# Computed mutational notes on a minibinder for a bacterial N-acetyltransferase

The target is 2,3,4,5-tetrahydropyridine-2,6-dicarboxylate N-acetyltransferase from Bacteria.

Target sequence: MIYSLDGIAPDVADSAWVAPSCHIIGKVTLAENSSVWFGTTIRGDNERITLGKGSNTQENSVLHTDPGCPLTIAENCTIGHNAILHGCTIGENSLIGMGAIVLNRAVIGRNCLIAAGAIIPEGREIPDGSLVIGAPGKVVRQLDEAAIANLRASAEKYQQNARRFRDTLTKV

Starting binder sequence, the first parent: VYTEEEFLEKVEELLSILRAMYMEAEYRAENSGDPGDEGMFYFAMEEYMKAAEEIIEELFEMAEELRNQ

Modelled complex:
């Protein structure tokens, strides 16, 4: 379901795919080849929320903002199942693990892996190429080139899977 | 020179990695047969295992230094 709020409708690229059970409201940009999966809510009632080119937001995630804290997800990111992103910035080619929480003004660098269940506190800045674990999240190592390529492969796999679902998913 | 607090912090990091591995394994078991997520599961698990090995090596170094005080 896609909703206009206060005369502002989401800007959804033609190649983007939104699963039937999603709620996408207001100040939201879904760029080319992006996808939003079942049960996810993106509530753009404060600052703009942007899902960048080729990025995916998997099932049952929540994207929201506070005033002064826009939410920007760059290109080719993977946002895992049941994640909560709130007023943060996610650098390109990063993966937010399932059940992770990223809070206002946090800045995740490019090519990061935020482990499943991690909590990234407000205002935290994570360097490019980091593996982050725990609550509160800590950088425990740098990813090598093979791991960074695997992050890209994840995003590309979801781009392919979104096309498959868009083309073949039917209600029965 | 390490403190007991620093040692315990590394233990907590290791436990956090094990929790992340457990979450990934539970998801995979409940959703077996979904090829879309298989590559991501193995990739994440490999990175968690590398991080865990590094932390365990650090814990051995810390324990040896504490013993030599």
């Amino acid at each position: 379901m896609i909703y206009s709020l206060d005369g502002i409708a989401p800007d959804v690229a033609d190649s983007a795919w939104v699963a039937p059970s999603c709620h996408i409201i207001g100040k939201v940009t879904l760029a080319e080849n992006s996808s939003v999966w079942f049960g996810t809510t993106i509530r753009g009632d404060n600052e703009r929320i942007t899902l960048g080119k080729g990025s995916n937001t998997q099932e049952n995630s929540v994207l929201h903002t506070d005033p002064g804290c826009p939410l920007t997800i760059a290109e080719n990111c993977t946002i895992g199942h049941n994640a909560i992103l709130h007023g943060c910035t996610i650098g390109e080619n990063s993966l937010i693990g399932m059940g992770a929480i990223v809070l206002n003004r946090a800045v995740i660098g490019r090519n990061c892996l935020i482990a499943a269940g991690a909590i990234i506190p407000e205002g935290r800045e994570i360097p490019d190429g980091s593996l982050v674990i725990g609550a509160p999240g800590k950088v425990v190592r740098q990813l090598d080139e093979a791991a960074i390529a695997n992050l890209r492969a994840s995003a590309e796999k979801y781009q392919q899977n979104a096309r498959r679902f868009r083309d073949t998913l039917t209600k029965v | 020179v390490y403190t007991e607090e620093e040692f315990l912090e590394k233990v907590e990091e290791l436990l956090s990695i094990l929790r992340a591995m457990y979450m990934e394994a539970e998801y995979r078991a409940e959703n077996s047969g979904d090829p879309g997520d298989e590559g991501m599961f193995y990739f994440a698990m490999e990175e968690y295992m590398k991080a865990a090995e590094e932390i365990i090596e650090e814990l051995f170094e810390m324990a040896e230094e504490l013993r030599n005080q």

The structures and the changes in binding described here are a computational model's predictions; none was measured.

## Helix 1 beside M98 and A116

The first design carried three mutations, M23→R, E24→L and D37→G. In the parent, the binder's M23 packed against the target's M98, A116 and G117, E24 lay against A116, and D37 on helix 2 hydrogen-bonded to H81 and Y158. The way I see it, the trio was a loss for predicted binding, and a large one, so the parent stayed. The model settled on no trustworthy interface for it. A likely contributor is the charge that arginine brings to a nonpolar patch, though the three changes were not separated.

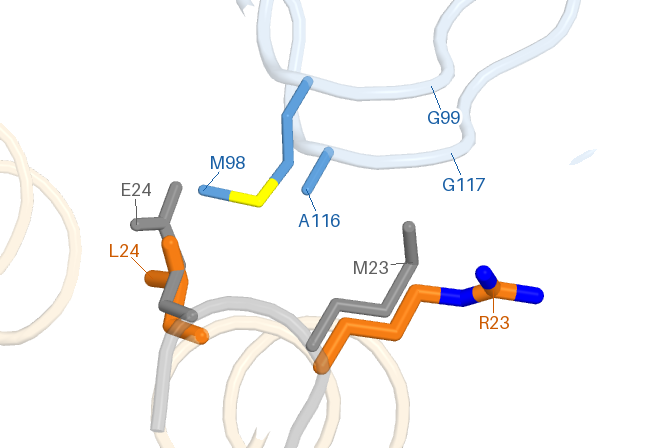
M23→R and E24→L in close-up, with the old side chains in gray, the new ones in orange and the target's M98, G99, A116 and G117 in blue. Each close-up shows one of several predicted models, with close polar atoms joined by dashes; the text counts only contacts that most of the models share.

The next design changed E30→R, also on helix 1. E30 had no lasting contact with the target. Binding to the target was what was examined for the E30→R variant, and the predicted result was rough parity with the parent, which was kept. R30 found no steady partner either. Reversing a charge probably matters little where the side chain meets nothing.

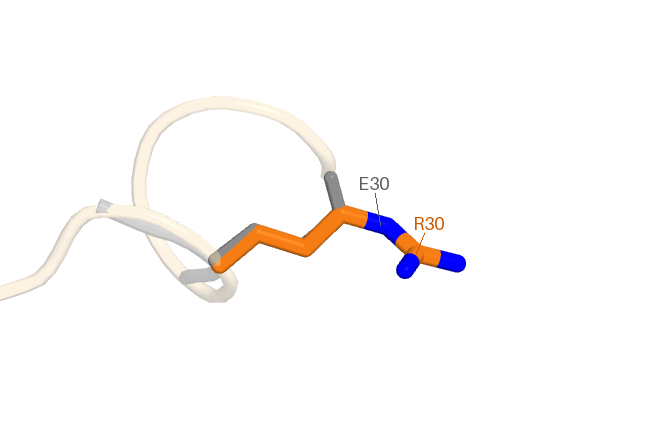
E30→R in close-up, with no target residue near enough to be drawn.

A single mutation, E24→D, returned to the residue that packed against the target's A116. Flag on E24→D: possible affinity loss, predicted to be plain rather than large. The parent was retained, and the variant's interface could not be placed with confidence. Aspartate keeps the charge but is one carbon shorter, so it may no longer reach A116 as well.

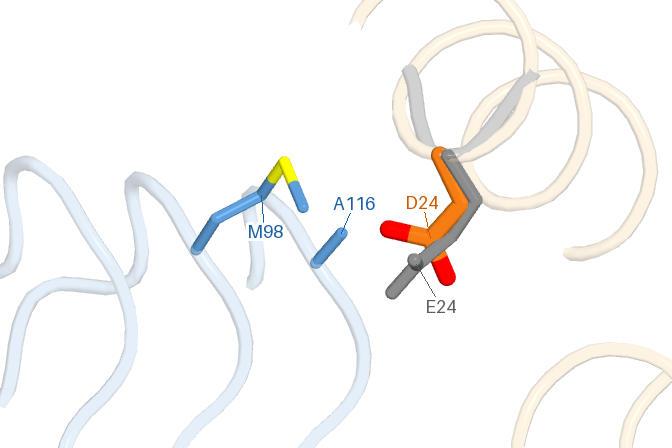
E24→D in close-up, with the target's M98 and A116.

## I133 and the L113–L151 cluster

Further along helix 1, I17→W replaced the isoleucine that packed against the target's I133. The way I see it, I17→W was a loss for predicted binding, again a large one, and the parent was unchanged. No reliable placement came out for W17. Tryptophan is much bulkier than isoleucine, and the likely problem is a lack of room for it.

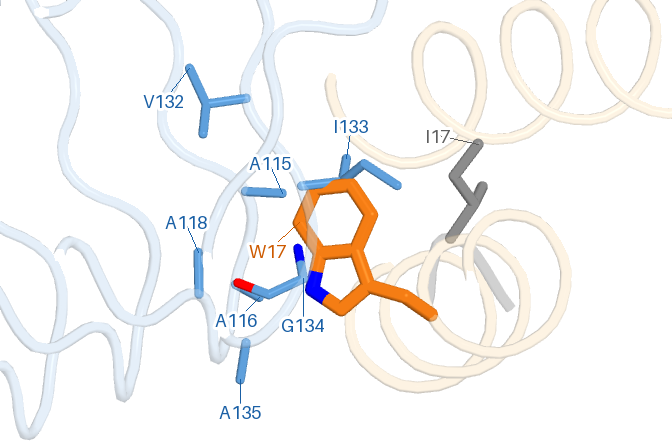
I17→W, with the variant laid onto the parent's pose, near the target's A115, A116, A118, V132, I133, G134 and A135.

Three helix 2 mutations then came together: F43→W, Y48→M and A51→S. F43 packed against the target's L113, A147, N150 and L151. Y48 packed on A115 and its side chain hydrogen-bonded to the backbone of A116, while A51 made only light contact with L131, V140 and R141. Binding to the target was what was examined for the F43→W, Y48→M, A51→S variant, and the predicted result was a large loss relative to the parent, which stayed in place. The new contacts could not be resolved with any certainty. One plausible factor is that methionine cannot make tyrosine's hydrogen bond, but the group does not show which change did the harm.

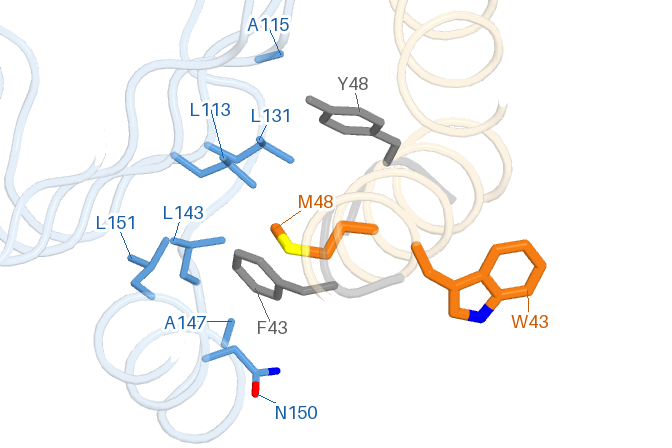
F43→W and Y48→M, with the variant laid onto the parent's pose, near the target's L113, A115, L131, L143, A147, N150 and L151.

The next design combined E9→S, A20→P and A51→R. All three parent residues touched the target only lightly: E9 at K138, A20 at A115 and A116, and A51 at L131, V140 and R141. Flag on E9→S, A20→P and A51→R: possible affinity loss, predicted to be large. The parent remained, and the model offered no dependable binding pose. Proline disrupts helices, and A20 sits within one, so that change is a reasonable suspect among the three.

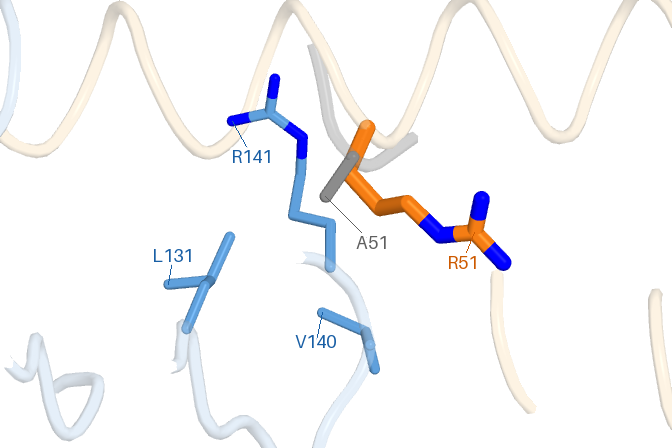
A51→R in close-up, with the target's L131, V140 and R141.

E13→H, P35→R and F43→K followed. E13 packed on the target's K138 and formed a salt bridge with it, P35 lightly met K157, and F43 filled its place among L113, A147, N150 and L151. The way I see it, this combination was a loss for predicted binding, and a large one, leaving the parent as it was. None of the three new side chains was confidently positioned. A charged lysine probably suits the mostly nonpolar surroundings of F43 poorly, although the other two changes may have contributed.

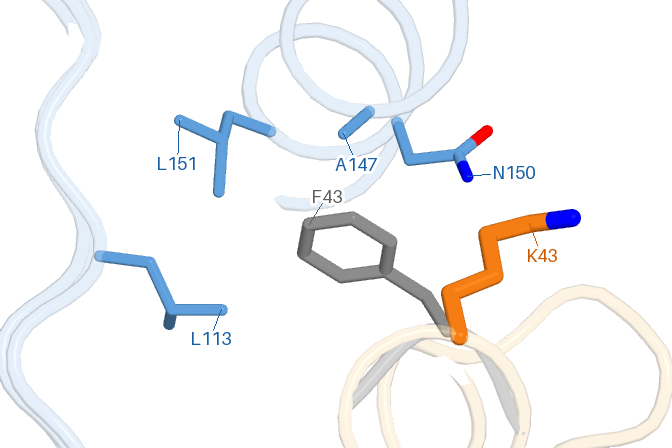
F43→K in close-up, with the target's L113, A147, N150 and L151.

## K138 and the A115–A116 loop

E13→I was then tried alone, at the helix 1 position whose glutamate packed on the target's K138 and paired with its charge. Binding to the target was what was examined for the E13→I variant, and the predicted result was a large gain over the parent. The mutation was carried forward, making this design the new parent. I13 still packed on K138, but the salt bridge was gone. The listed contacts therefore do not explain a gain of this size. Perhaps isoleucine simply sits better against the carbon chain of the lysine.

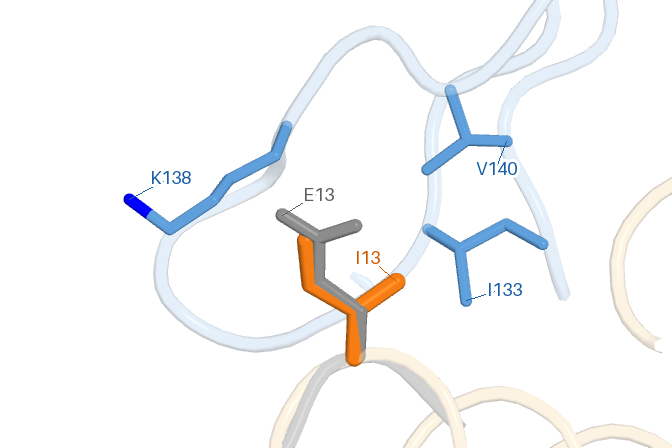
E13→I in close-up, with the target's I133, K138 and V140.

Y48→E tested the tyrosine by itself. Y48 packed against the target's A115 and hydrogen-bonded through its side chain to the backbone of A116. Flag on Y48→E: possible affinity loss, predicted to be large. The parent, now with I13, was kept, and E48 had no convincing position at the interface. Glutamate lacks the aromatic ring and adds a negative charge, a likely poor match for alanine.

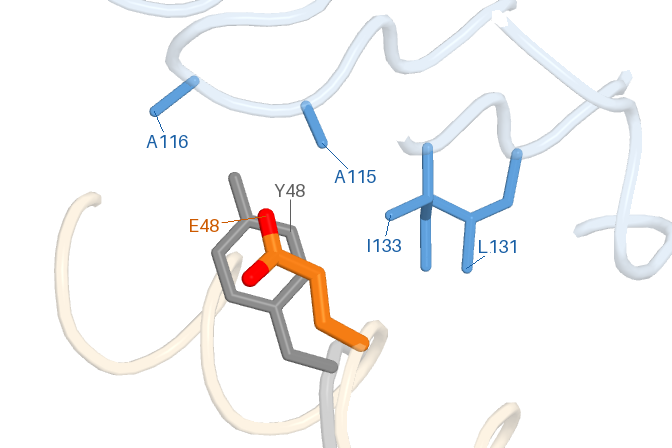
Y48→E in close-up, with the target's A115, A116, L131 and I133.

## The helix from N150 to N161

Three mutations near the start of helix 2 came next: G36→I, G39→D and M40→Q. G36 made slight contact with the target's K157, Y158 and N161, G39 had no steady contact, and M40 packed on L95. The way I see it, the set was a gain for predicted binding, a plain one, and all three were carried into the new parent. I36 now packed on K157, Y158 and N161, D39 formed a salt bridge with K157, and Q40 exchanged the L95 contact for a hydrogen bond to S154. The added packing and the opposite charge facing K157 probably helped, but their shares cannot be separated.

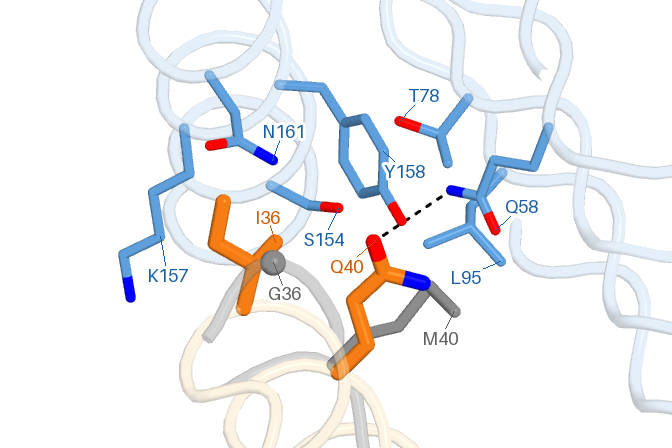
G36→I and M40→Q in close-up, with the target's Q58, T78, L95, S154, K157, Y158 and N161.

The following design held A20→L, Y27→E and D39→W. A20 lightly touched the target's A115 and A116, Y27 packed on H81 and M98 and hydrogen-bonded to H81, and D39 was paired with K157. Binding to the target was what was examined for the A20→L, Y27→E, D39→W variant, and the predicted result was a large loss relative to the parent, which stood. L20 packed on A116 and I133, and W39 on N150, A153, S154 and K157, but E27 kept only M98. Elsewhere in the binder, E47 gained A147, M23 lost A116 and G117, and E24 lost A116. The new packing apparently did not make up for the lost polar links to H81 and K157.

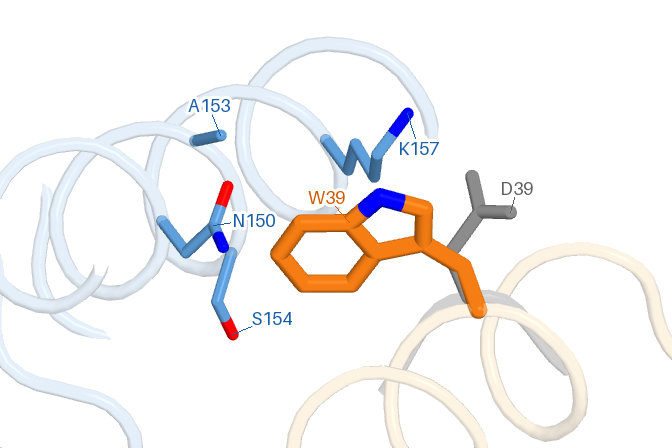
D39→W in close-up, with the target's N150, A153, S154 and K157.

I36→Y, Q40→S and E47→W were combined next. I36 packed on the target's K157, Y158 and N161, Q40 hydrogen-bonded to S154, and E47 packed on L113 and L143 while lying close to the like-charged D144. Flag on I36→Y, Q40→S and E47→W: possible affinity loss, predicted to be large. The parent was not replaced, and the model was unsure where the new side chains sat. Serine is shorter than glutamine and may fall short of S154, but the two aromatic substitutions are equally open to suspicion.

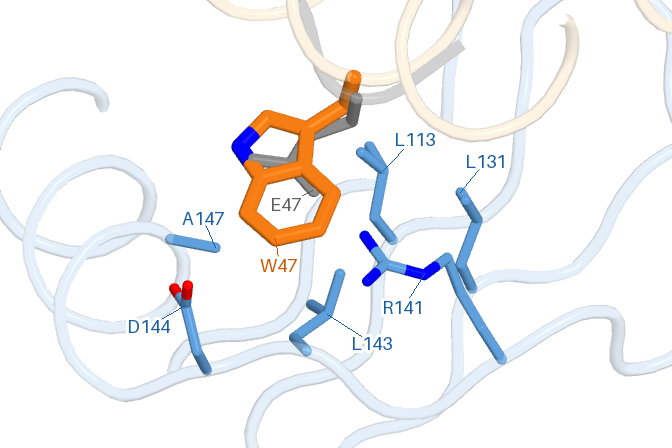
E47→W in close-up, with the target's L113, L131, R141, L143, D144 and A147.

A different trio was I17→P, I36→L and E47→Q. I17 packed on the target's I133, I36 on K157, Y158 and N161, and E47 on L113 and L143, near D144. The way I see it, this trio was a loss for predicted binding, and a large one, so the parent went on unchanged. Its interface came out too uncertain to interpret. Proline within helix 1 is the likeliest culprit, since it tends to break a helix, yet neither companion was tested alone.

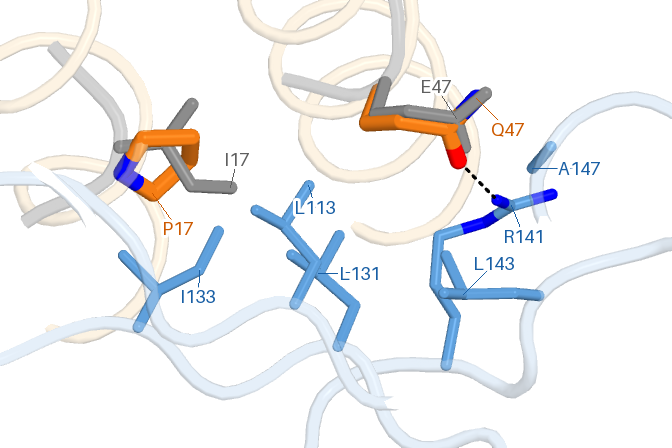
I17→P and E47→Q in close-up, with the target's L113, L131, I133, R141, L143 and A147.

## H81, R141 and D144

I13→M, Y27→I and K50→R were then made together. I13 packed on the target's K138 and V140, and Y27 on H81 and M98 with a hydrogen bond to H81. K50 packed on R141 despite the like charge and formed a salt bridge with D144. Binding to the target was what was examined for the I13→M, Y27→I, K50→R variant, and the predicted result was a large loss relative to the parent, which was kept. M13 and R50 held the contacts of the residues they replaced, whereas I27 kept only M98. The missing bond to H81 is thus the clearest candidate, as isoleucine has no polar group to make it.

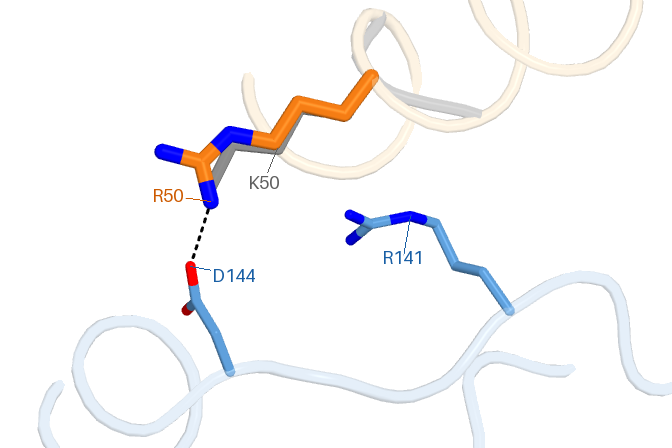
K50→R in close-up, with the target's R141 and D144.

A20→G, A51→N and E54→M formed the next set. A20 lightly touched the target's A115 and A116, A51 did the same with L131, I133, V140 and R141, and E54 made a salt bridge with R141. Flag on A20→G, A51→N and E54→M: possible affinity loss, predicted to be large. The parent held, and no contacts could be assigned with assurance. Methionine carries no charge to pair with R141, which may be part of the reason.

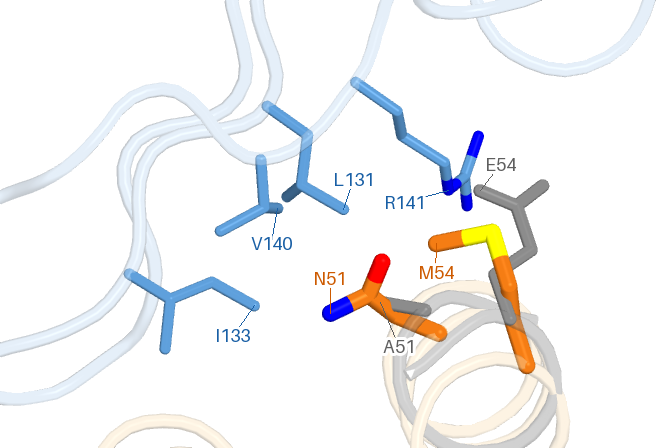
A51→N and E54→M in close-up, with the target's L131, I133, V140 and R141.

The last design brought E6→D, Y27→H and D37→E. E6 had no steady contact, Y27 packed on the target's H81 and M98 and hydrogen-bonded to H81, and D37 hydrogen-bonded to Y158. The way I see it, these mutations together were a gain for predicted binding, a plain one, and all three were adopted. H27 preserved every contact of Y27, E37 bonded to both H81 and Y158, and D6 still met nothing. Glutamate's extra length probably helped it reach H81, though the gain belongs to the group.

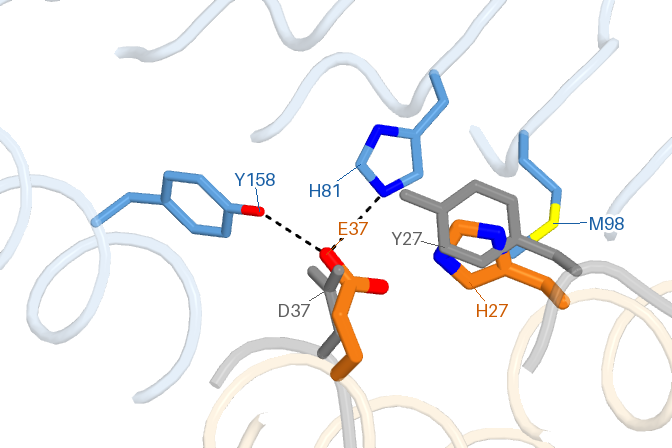
Y27→H and D37→E in close-up, with the target's H81, M98 and Y158.

This last design was the overall best, predicted to bind far better than the starting binder. It carried E6→D, E13→I, Y27→H, G36→I, D37→E, G39→D and M40→Q.

Final binder sequence: VYTEEDFLEKVEILLSILRAMYMEAEHRAENSGDPIEEDQFYFAMEEYMKAAEEIIEELFEMAEELRNQ

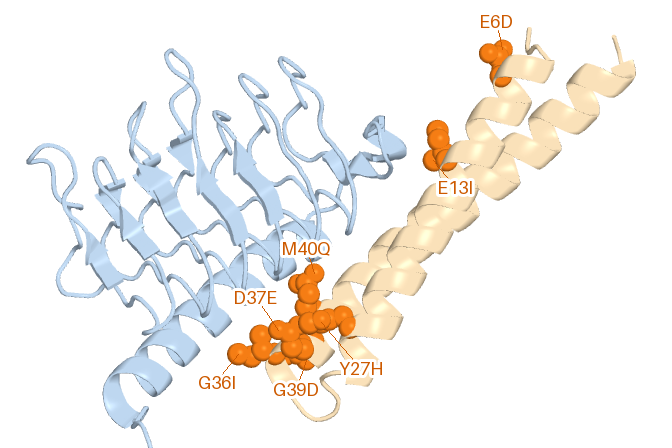
The whole final complex, with the target in pale blue, the binder in pale orange and the side chains that differ from the start as orange spheres.

## What this target wants from a binder

The predictions favor a nonpolar core with polar links around it. On helix 1, they favor isoleucine at 17 against the target's I133; tryptophan alone was costly there. Isoleucine at 13, near K138, has the strongest single support, even though its contacts do not explain why. Glutamate at 24 was preferred to the shorter aspartate. Position 27 seems to need a ring that can both pack on M98 and hydrogen-bond to H81: tyrosine and histidine did so, while glutamate and isoleucine lost the bond in designs that fared badly.

On helix 2, tyrosine at 48 is favored for A115 and the backbone of A116, and glutamate alone failed there. Phenylalanine at 43 fits the L113–L151 cluster, though its replacements were tested only in company. Isoleucine at 36, aspartate at 39 and glutamine at 40 suit K157 and its neighbors as a set, as does glutamate at 37 for H81 and Y158. Acidic residues at 47 and 54 face R141, and a basic one at 50 pairs with D144.

The predictions advise against proline within the helices and, less certainly, against altering the small alanines at 20 and 51, whose changes always came in losing groups. Position 30, which touches nothing, appears free to vary.